Client: The target is a DsrE family protein from Gammaproteobacteria: MGETLHYHRILLVRARPGSDASLRGQRRVEAWRNEKARMLVFFHGEGVEHADGEPSTAWRRLAGWHGVSLAVCSGSWIRRHDQPPPEPFVLSSLVEFWNVAIDAREVACFGVADDG

The starting nanobody, numbered sequentially, is: QVQLVESGGGLVQPGGSLRLSCVDSRSLSDVSVLNWYRQAPGKERELVAALPSDGRALYADSVKGRFTISRDNAKNTVYLQMRDLKPEDTAVYYCNLQYLGNFPGTPWGQGTQVTVSS

The two are predicted to dock like this:
Amino acid sequence: MGETLHYHRILLVRARPGSDASLRGQRRVEAWRNEKARMLVFFHGEGVEHADGEPSTAWRRLAGWHGVSLAVCSGSWIRRHDQPPPEPFVLSSLVEFWNVAIDAREVACFGVADDG
Amino acid sequence: QVQLVESGGGLVQPGGSLRLSCVDSRSLSDVSVLNWYRQAPGKERELVAALPSDGRALYADSVKGRFTISRDNAKNTVYLQMRDLKPEDTAVYYCNLQYLGNFPGTPWGQGTQVTVSS
């Protein structure tokens, strides 16, 4: 059987691109990458806009290193867009997110609550 | 283990139709998103259709209106119905069943060749 994969660190991004919360989230991933952790960044709600257009550039660069996965909530995405997100963003669900988050060492959330 | 088998490709004239199939040994009800990708010679693999379990299908602009992704849970099968085929649709087509817990995703199968030529 293959190895069971899991994420050591997970970031849930619910804040729109350019917000203070989103910038803090991006810096958190940069710090975690320096630790060489296996990471998931999951975009939900307004956060899915990070995968659309110019905002995606910085995230795509971060995902160029091993161990960083980018996922976009399918429900949030289909309410806003008619085409799939660009590579390397993959569609997924909140249910699947929580299934992998239960085993993570650290989960951080940058979103509406953090923005007030 | 996960075994993806794509089929249904072939040689077809412009304007023709094909239906691709993808069979997986696992139940499709466990899959978050069903995907079809294609890769033409010398090009990067591109996502052409996605069917989230919680919503409507999404299509790349180049195939919208011509391709339809669907599923038959009873047969554990994903389909890609392709109509009005064009030479630029020539590629190897792959299905992929996306799970976060199976990072970086389901292993790729061998794919099925679609060739559109006059």
């Amino acid at each position: 059987m293959g190895e069971t994969l899991h994420y050591h660190r997970i970031l849930l991004v619910r804040a729109r691109p350019g917000s203070d919360a989103s910038l803090r989230g991006q810096r958190r991933v940069e710090a975690w990458r320096n630790e060489k952790a296996r990471m998931l960044v999951f975009f939900h709600g307004e956060g899915v806009e990070h995968a659309d257009g110019e905002p995606s550039t910085a995230w795509r660069r971060l995902a160029g290193w091993h161990g960083v996965s980018l996922a976009v909530c399918s429900g949030s995405w289909i309410r806003r867009h008619d085409q799939p997100p660009p590579e390397p963003f993959v569609l997924s669900s909140l249910v699947e997110f929580w299934n992998v988050a239960i085993d993570a060492r650290e989960v951080a959330c940058f979103g509406v609550a953090d923005d007030g | 283990q996960v075994q993806l088998v794509e089929s249904g490709g072939g040689l077809v004239q412009p304007g023709g139709s094909l239906r691709l199939s993808c069979v997986d040994s696992r139940s499709l009800s466990d899959v978050s998103v069903l995907n079809w990708y294609r890769q033409a010679p010398g090009k990067e693999r591109e996502l052409v259709a996605a069917l989230p379990s919680d919503g409507r299908a999404l299509y790349a602009d180049s195939v919208k209106g011509r391709f339809t992704i669907s599923r038959d849970n009873a047969k554990n099968t994903v389909y890609l119905q392709m109509r009005d085929l064009k030479p630029e649709d020539t590629a190897v087509y792959y299905c992929n069943l996306q799970y976060l817990g199976n990072f970086p995703g389901t292993p790729w199968g061998q794919g099925t060749q679609v060739t559109v030529s006059s």

Consultant: All structures and binding outcomes here are predictions, with no affinity measurements behind them.

Client: What does Y99S do? The binder's Y99, in CDR3, only grazes target E96.

Consultant: It is predicted to strengthen binding. Serine also just brushes E96, while binder L58 gains contact with target L91. Removing bulk may help the loop settle. This mutant becomes the parent sequence.

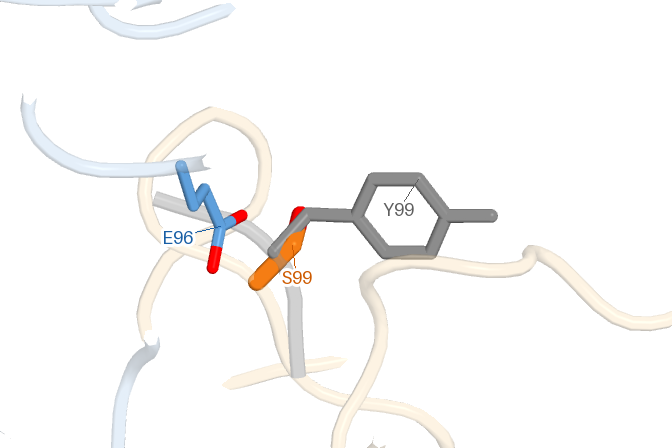
Y99S beside target E96, with the old side chain gray, the new one orange and target residues blue. Dashes in these pictures mark polar contacts in a single prediction; the text counts only contacts that most of the models share.

Client: And F103Y? F103, in CDR3, rests against target S69 and V90.

Consultant: The prediction is stronger binding, so we keep it. Tyrosine preserves that packing and hydrogen-bonds to the backbone of target P88, which may contribute.

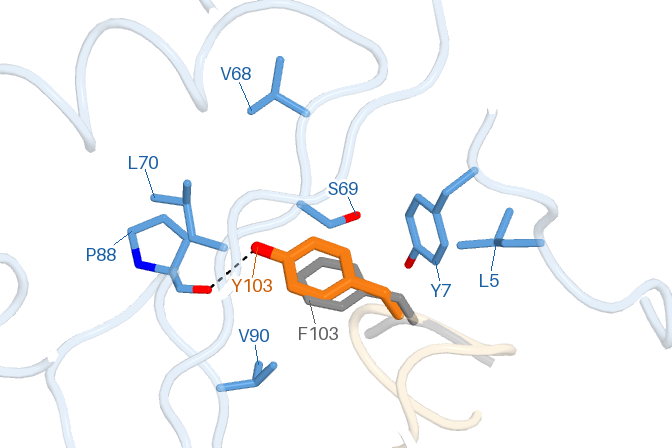
F103Y near target S69, P88 and V90.

Client: What about S99Y, restoring tyrosine where serine skims target E96?

Consultant: That is predicted to weaken binding greatly. Binder L100 gains target F42, but binder Y103 trades target S69, P88 and V90 for L5. Bulk at 99 seems to disturb the neighboring loop residues.

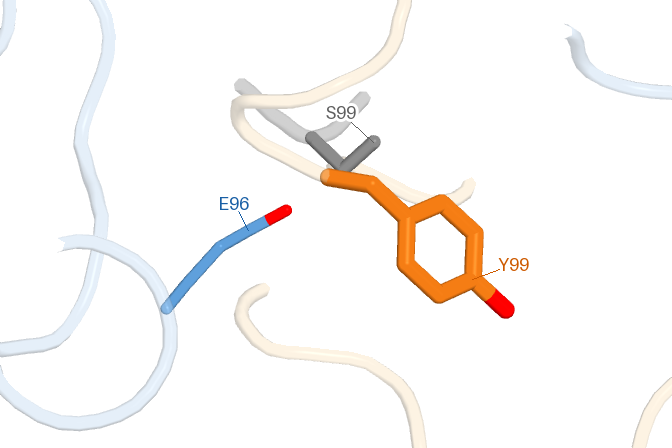
S99Y beside target E96.

Client: In CDR2, P52 lies against target S74. How does P52F fare?

Consultant: Predicted binding weakens sharply, and the mutant has no reliable placement on the target. A large ring may not fit beside this helix.

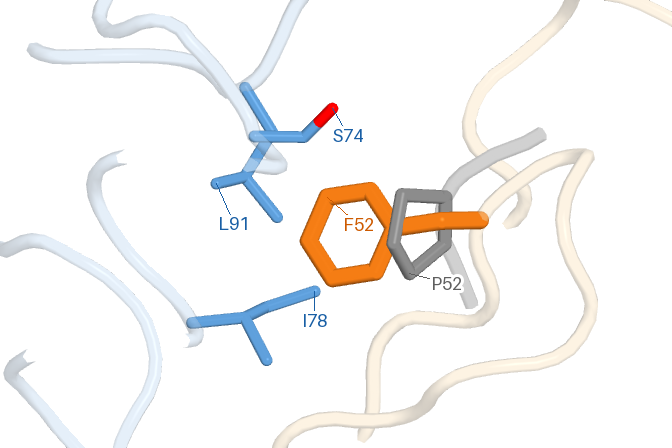
P52F, overlaid on the parent pose, near target S74, I78 and L91.

Client: Suppose we combine S29L, Q98R, S99Y and Y103F. S29 in CDR1 has no steady contact, Q98 in CDR3 touches target V90, S99 grazes target E96, and Y103 meets target S69, V90 and P88.

Consultant: Together they are predicted to weaken binding severely. L29 stays unengaged, R98 keeps target V90, and F103 adds target L70 but loses the P88 bond. Binder Y37 gains a hydrogen bond to target E87. Y99 is a suspect, given its effect alone, but the changes cannot be separated.

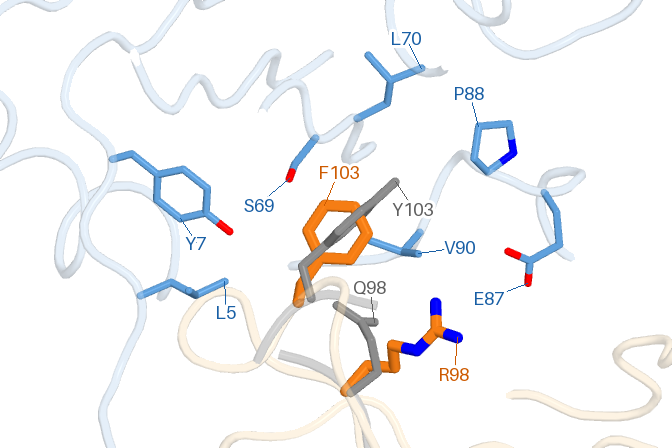
Y103F and Q98R near target S69, L70, E87, P88 and V90.

Client: What if P52, against target S74, takes the change P52T?

Consultant: Expect much weaker binding. Threonine touches target I78 instead. Despite new contacts elsewhere, binder D54 loses its hydrogen bond to target S74, and binder L58 and Q98 leave target L91 and V90. Proline's compact, rigid ring probably holds CDR2 in shape.

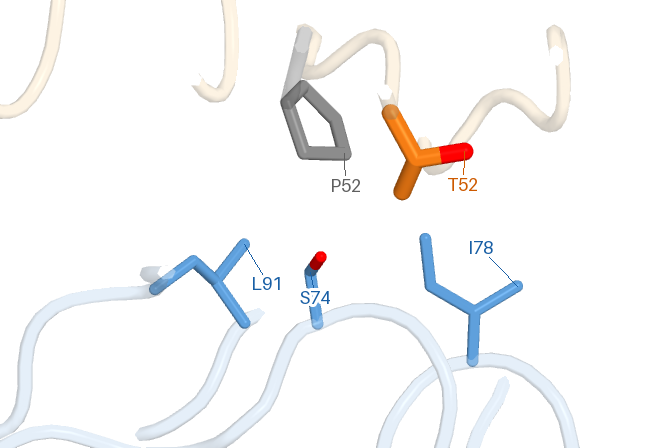
P52T near target S74, I78 and L91.

Client: Q98 sits against target V90. What happens with Q98N?

Consultant: The change is predicted to weaken binding. Asparagine bonds to the backbone of target L91 but gives up V90, and binder L100 loses its backbone bond to target E96. The shorter side chain may pull the loop out of position, which new bonds from CDR1 do not offset.

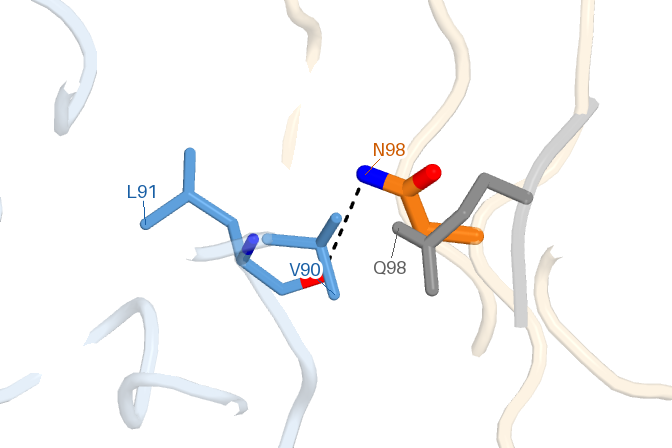
Q98N beside target V90 and L91.

Client: Consider G55Y, L58Q, Q98M and Y103D together. In CDR2, G55 brushes target I78, and L58 contacts target I78, D82, Q83, P84 and L91. Q98 touches target V90, and Y103 meets target S69, V90 and P88.

Consultant: Binding is predicted to weaken drastically, with no dependable pose. Making both 58 and 103 more polar could cost hydrophobic packing, though no single change can be blamed.

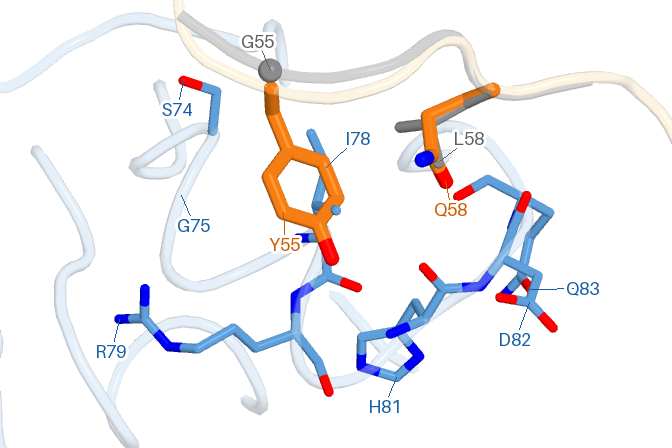
L58Q and G55Y, overlaid on the parent pose, near target S74, I78, D82 and Q83.

Client: And L100Y? This CDR3 leucine nestles among target L40, S92, E96 and V100, with backbone hydrogen bonds to target Y7 and E96.

Consultant: It is predicted to weaken binding considerably. The binder shifts, and tyrosine lies against target V95 and E96, keeping the E96 backbone bond but losing Y7. The largely hydrophobic pocket seems too tight for the ring.

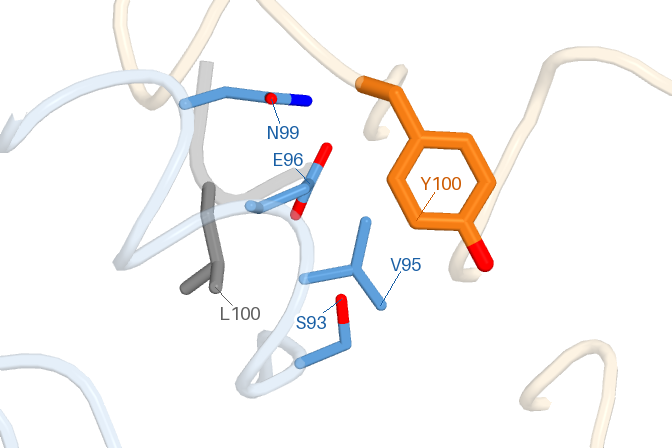
L100Y near target V95 and E96, with the old binder overlaid on the new pose.

Client: How about S99D, where serine lightly touches target E96?

Consultant: Weaker binding is predicted. Aspartate puts a negative charge close to that glutamate, so repulsion is the likely cause.

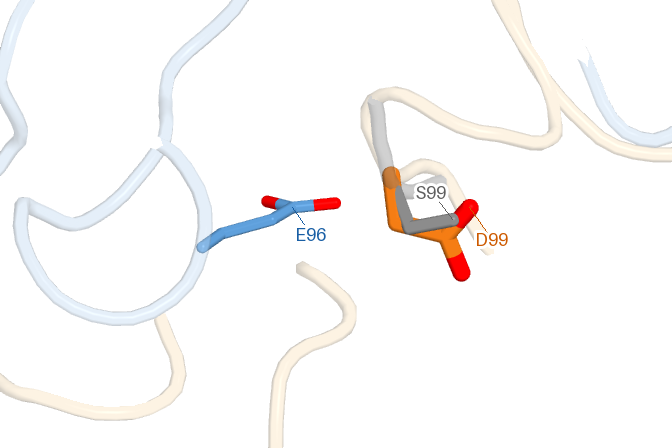
S99D beside target E96.

Client: L58 spans target I78, D82, Q83, P84 and L91. What does L58W do?

Consultant: It weakens predicted binding by a wide margin. Tryptophan only grazes target D82, although binder S32 gains hydrogen bonds to target S92 and E96. The ring is probably too large for leucine's niche.

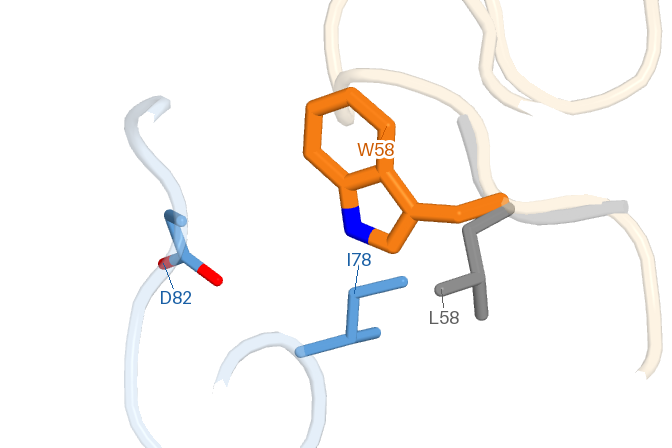
L58W near target I78 and D82, with the old binder overlaid on the new pose.

Client: And Y103M, replacing the tyrosine that touches target S69 and V90 and bonds to P88?

Consultant: Predicted binding is essentially unchanged, and the parent sequence keeps tyrosine. Methionine retains S69 and V90 without the hydrogen bond, suggesting that well-fitted packing can suffice here.

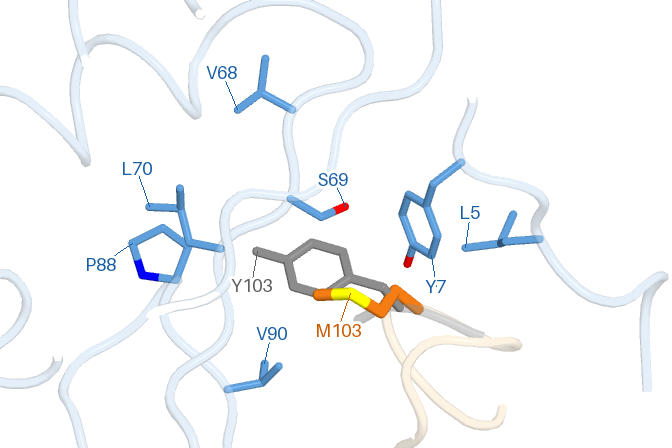
Y103M near target S69, P88 and V90.

Client: Take D30S, A50P, Q98R and P104R together. D30 in CDR1 and P104 in CDR3 lack steady contacts, A50 in CDR2 skims target L91, and Q98 touches target V90.

Consultant: This set is predicted to strengthen binding and becomes the parent sequence. P50 presses against target P84 and L91, while R98 keeps target V90 and forms a salt bridge with target E87. Binder Y37 also bonds to E87, and binder L100 reaches target F42, though binder L58 leaves L91. S30 and R104 remain unengaged. Added packing and charge pairing plausibly help, but no change earns the credit alone.

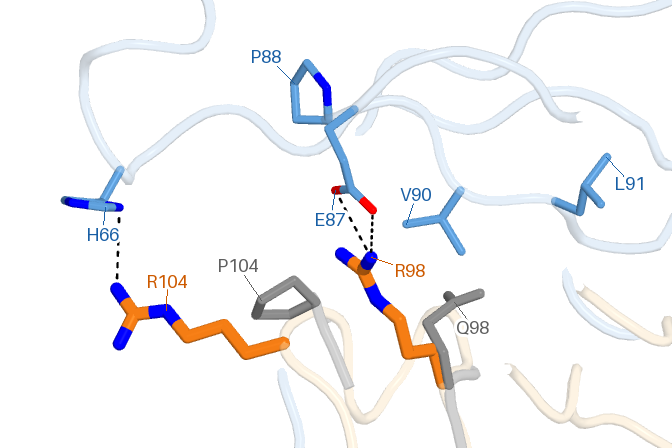
Q98R and P104R near target H66, E87 and V90.

Client: In this parent sequence, S99 still grazes target E96. What does S99Y do here?

Consultant: The mutant is predicted to weaken binding. Tyrosine barely reaches E96, binder L100 loses target F42, and binder Y103 gains target L70. The effect again seems indirect, though these contacts do not fully explain it.

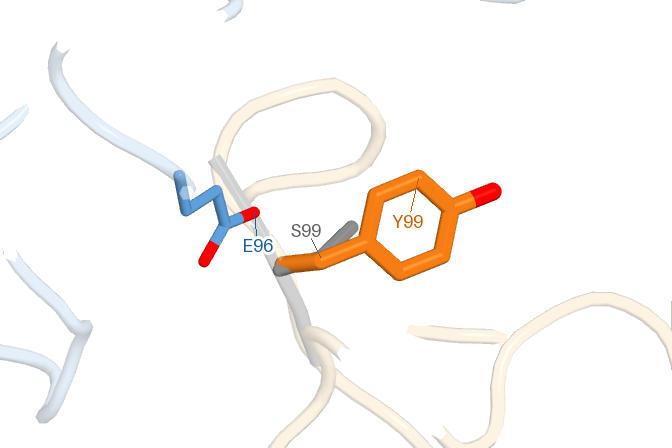
S99Y beside target E96.

Client: What about G55R, Y59L, G101N and R104K? G55 brushes target I78, Y59 skims target D82 through P84, G101 shares a backbone hydrogen bond with target L5, and R104 has no steady partner.

Consultant: Predicted binding stays about level, so the parent sequence stands. R55 lies against target G75 and I78, and N101 adds target T4 while keeping the L5 bond. L59 and K104 behave like their predecessors. Binder D54, R56 and R98 lose target S74, H81 and V90 respectively, so gains and losses may cancel.

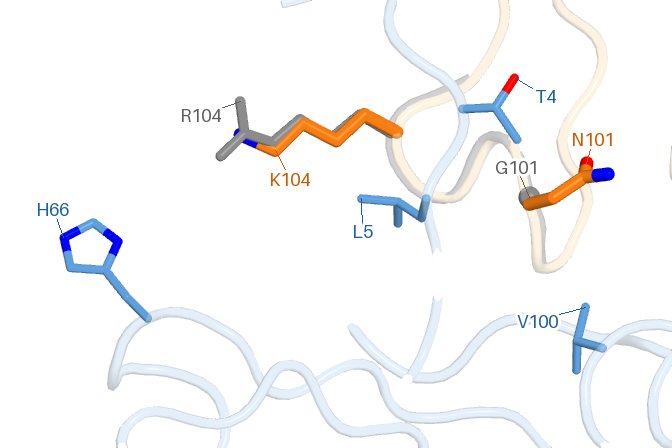
G101N and R104K near target T4, L5, H66 and V100.

Client: And L100R? Leucine sits among target L40, F42, S92, E96 and V100, its backbone bonded to target Y7 and E96.

Consultant: That is predicted to weaken binding substantially. The binder adopts a different pose, with arginine against target E96 and its backbone bonded to target T4. A long, charged side chain probably cannot occupy the hydrophobic pocket.

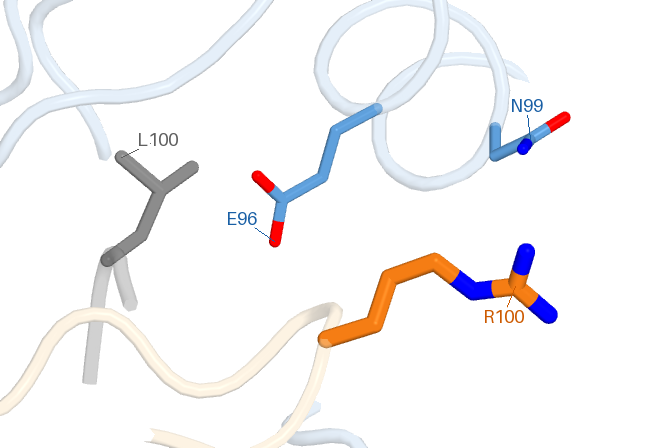
L100R near target E96 and N99, with the old binder overlaid on the new pose.

Client: Which design is best overall?

Consultant: The one carrying D30S, A50P, Q98R, Y99S, F103Y and P104R, predicted to bind far more strongly than the start: QVQLVESGGGLVQPGGSLRLSCVDSRSLSSVSVLNWYRQAPGKERELVAPLPSDGRALYADSVKGRFTISRDNAKNTVYLQMRDLKPEDTAVYYCNLRSLGNYRGTPWGQGTQVTVSS

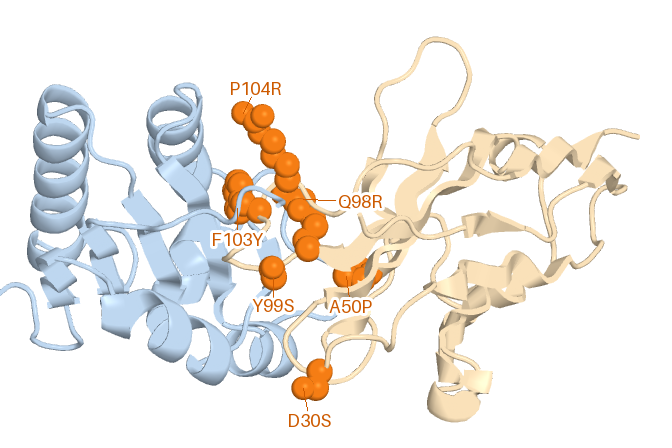
The final complex, with the target pale blue, the binder pale orange and side chains differing from the start as orange spheres.

Client: What does this target want from a binder?

Consultant: The predictions favor leucines at binder 100, in the pocket around target L40, F42 and V100, and at binder 58, between target I78 and P84. They favor proline at 52 beside target S74, a small, uncharged residue at 99, and tyrosine or methionine at 103 against target S69 and V90.

Around these, the best design's backbone at 100 and 101 bonds to target Y7, E96 and L5, while binder D54 bonds to target S74 and binder R56 pairs with target D82. Binder P50 against target L91 and binder R98 against target E87 look useful, though they are supported only as part of a set.

The predictions argue against larger rings at binder 52, 58, 99 and 100, threonine at 52, shortening 98 to asparagine, negative charge at 99 near target E96, and arginine in the leucine pocket.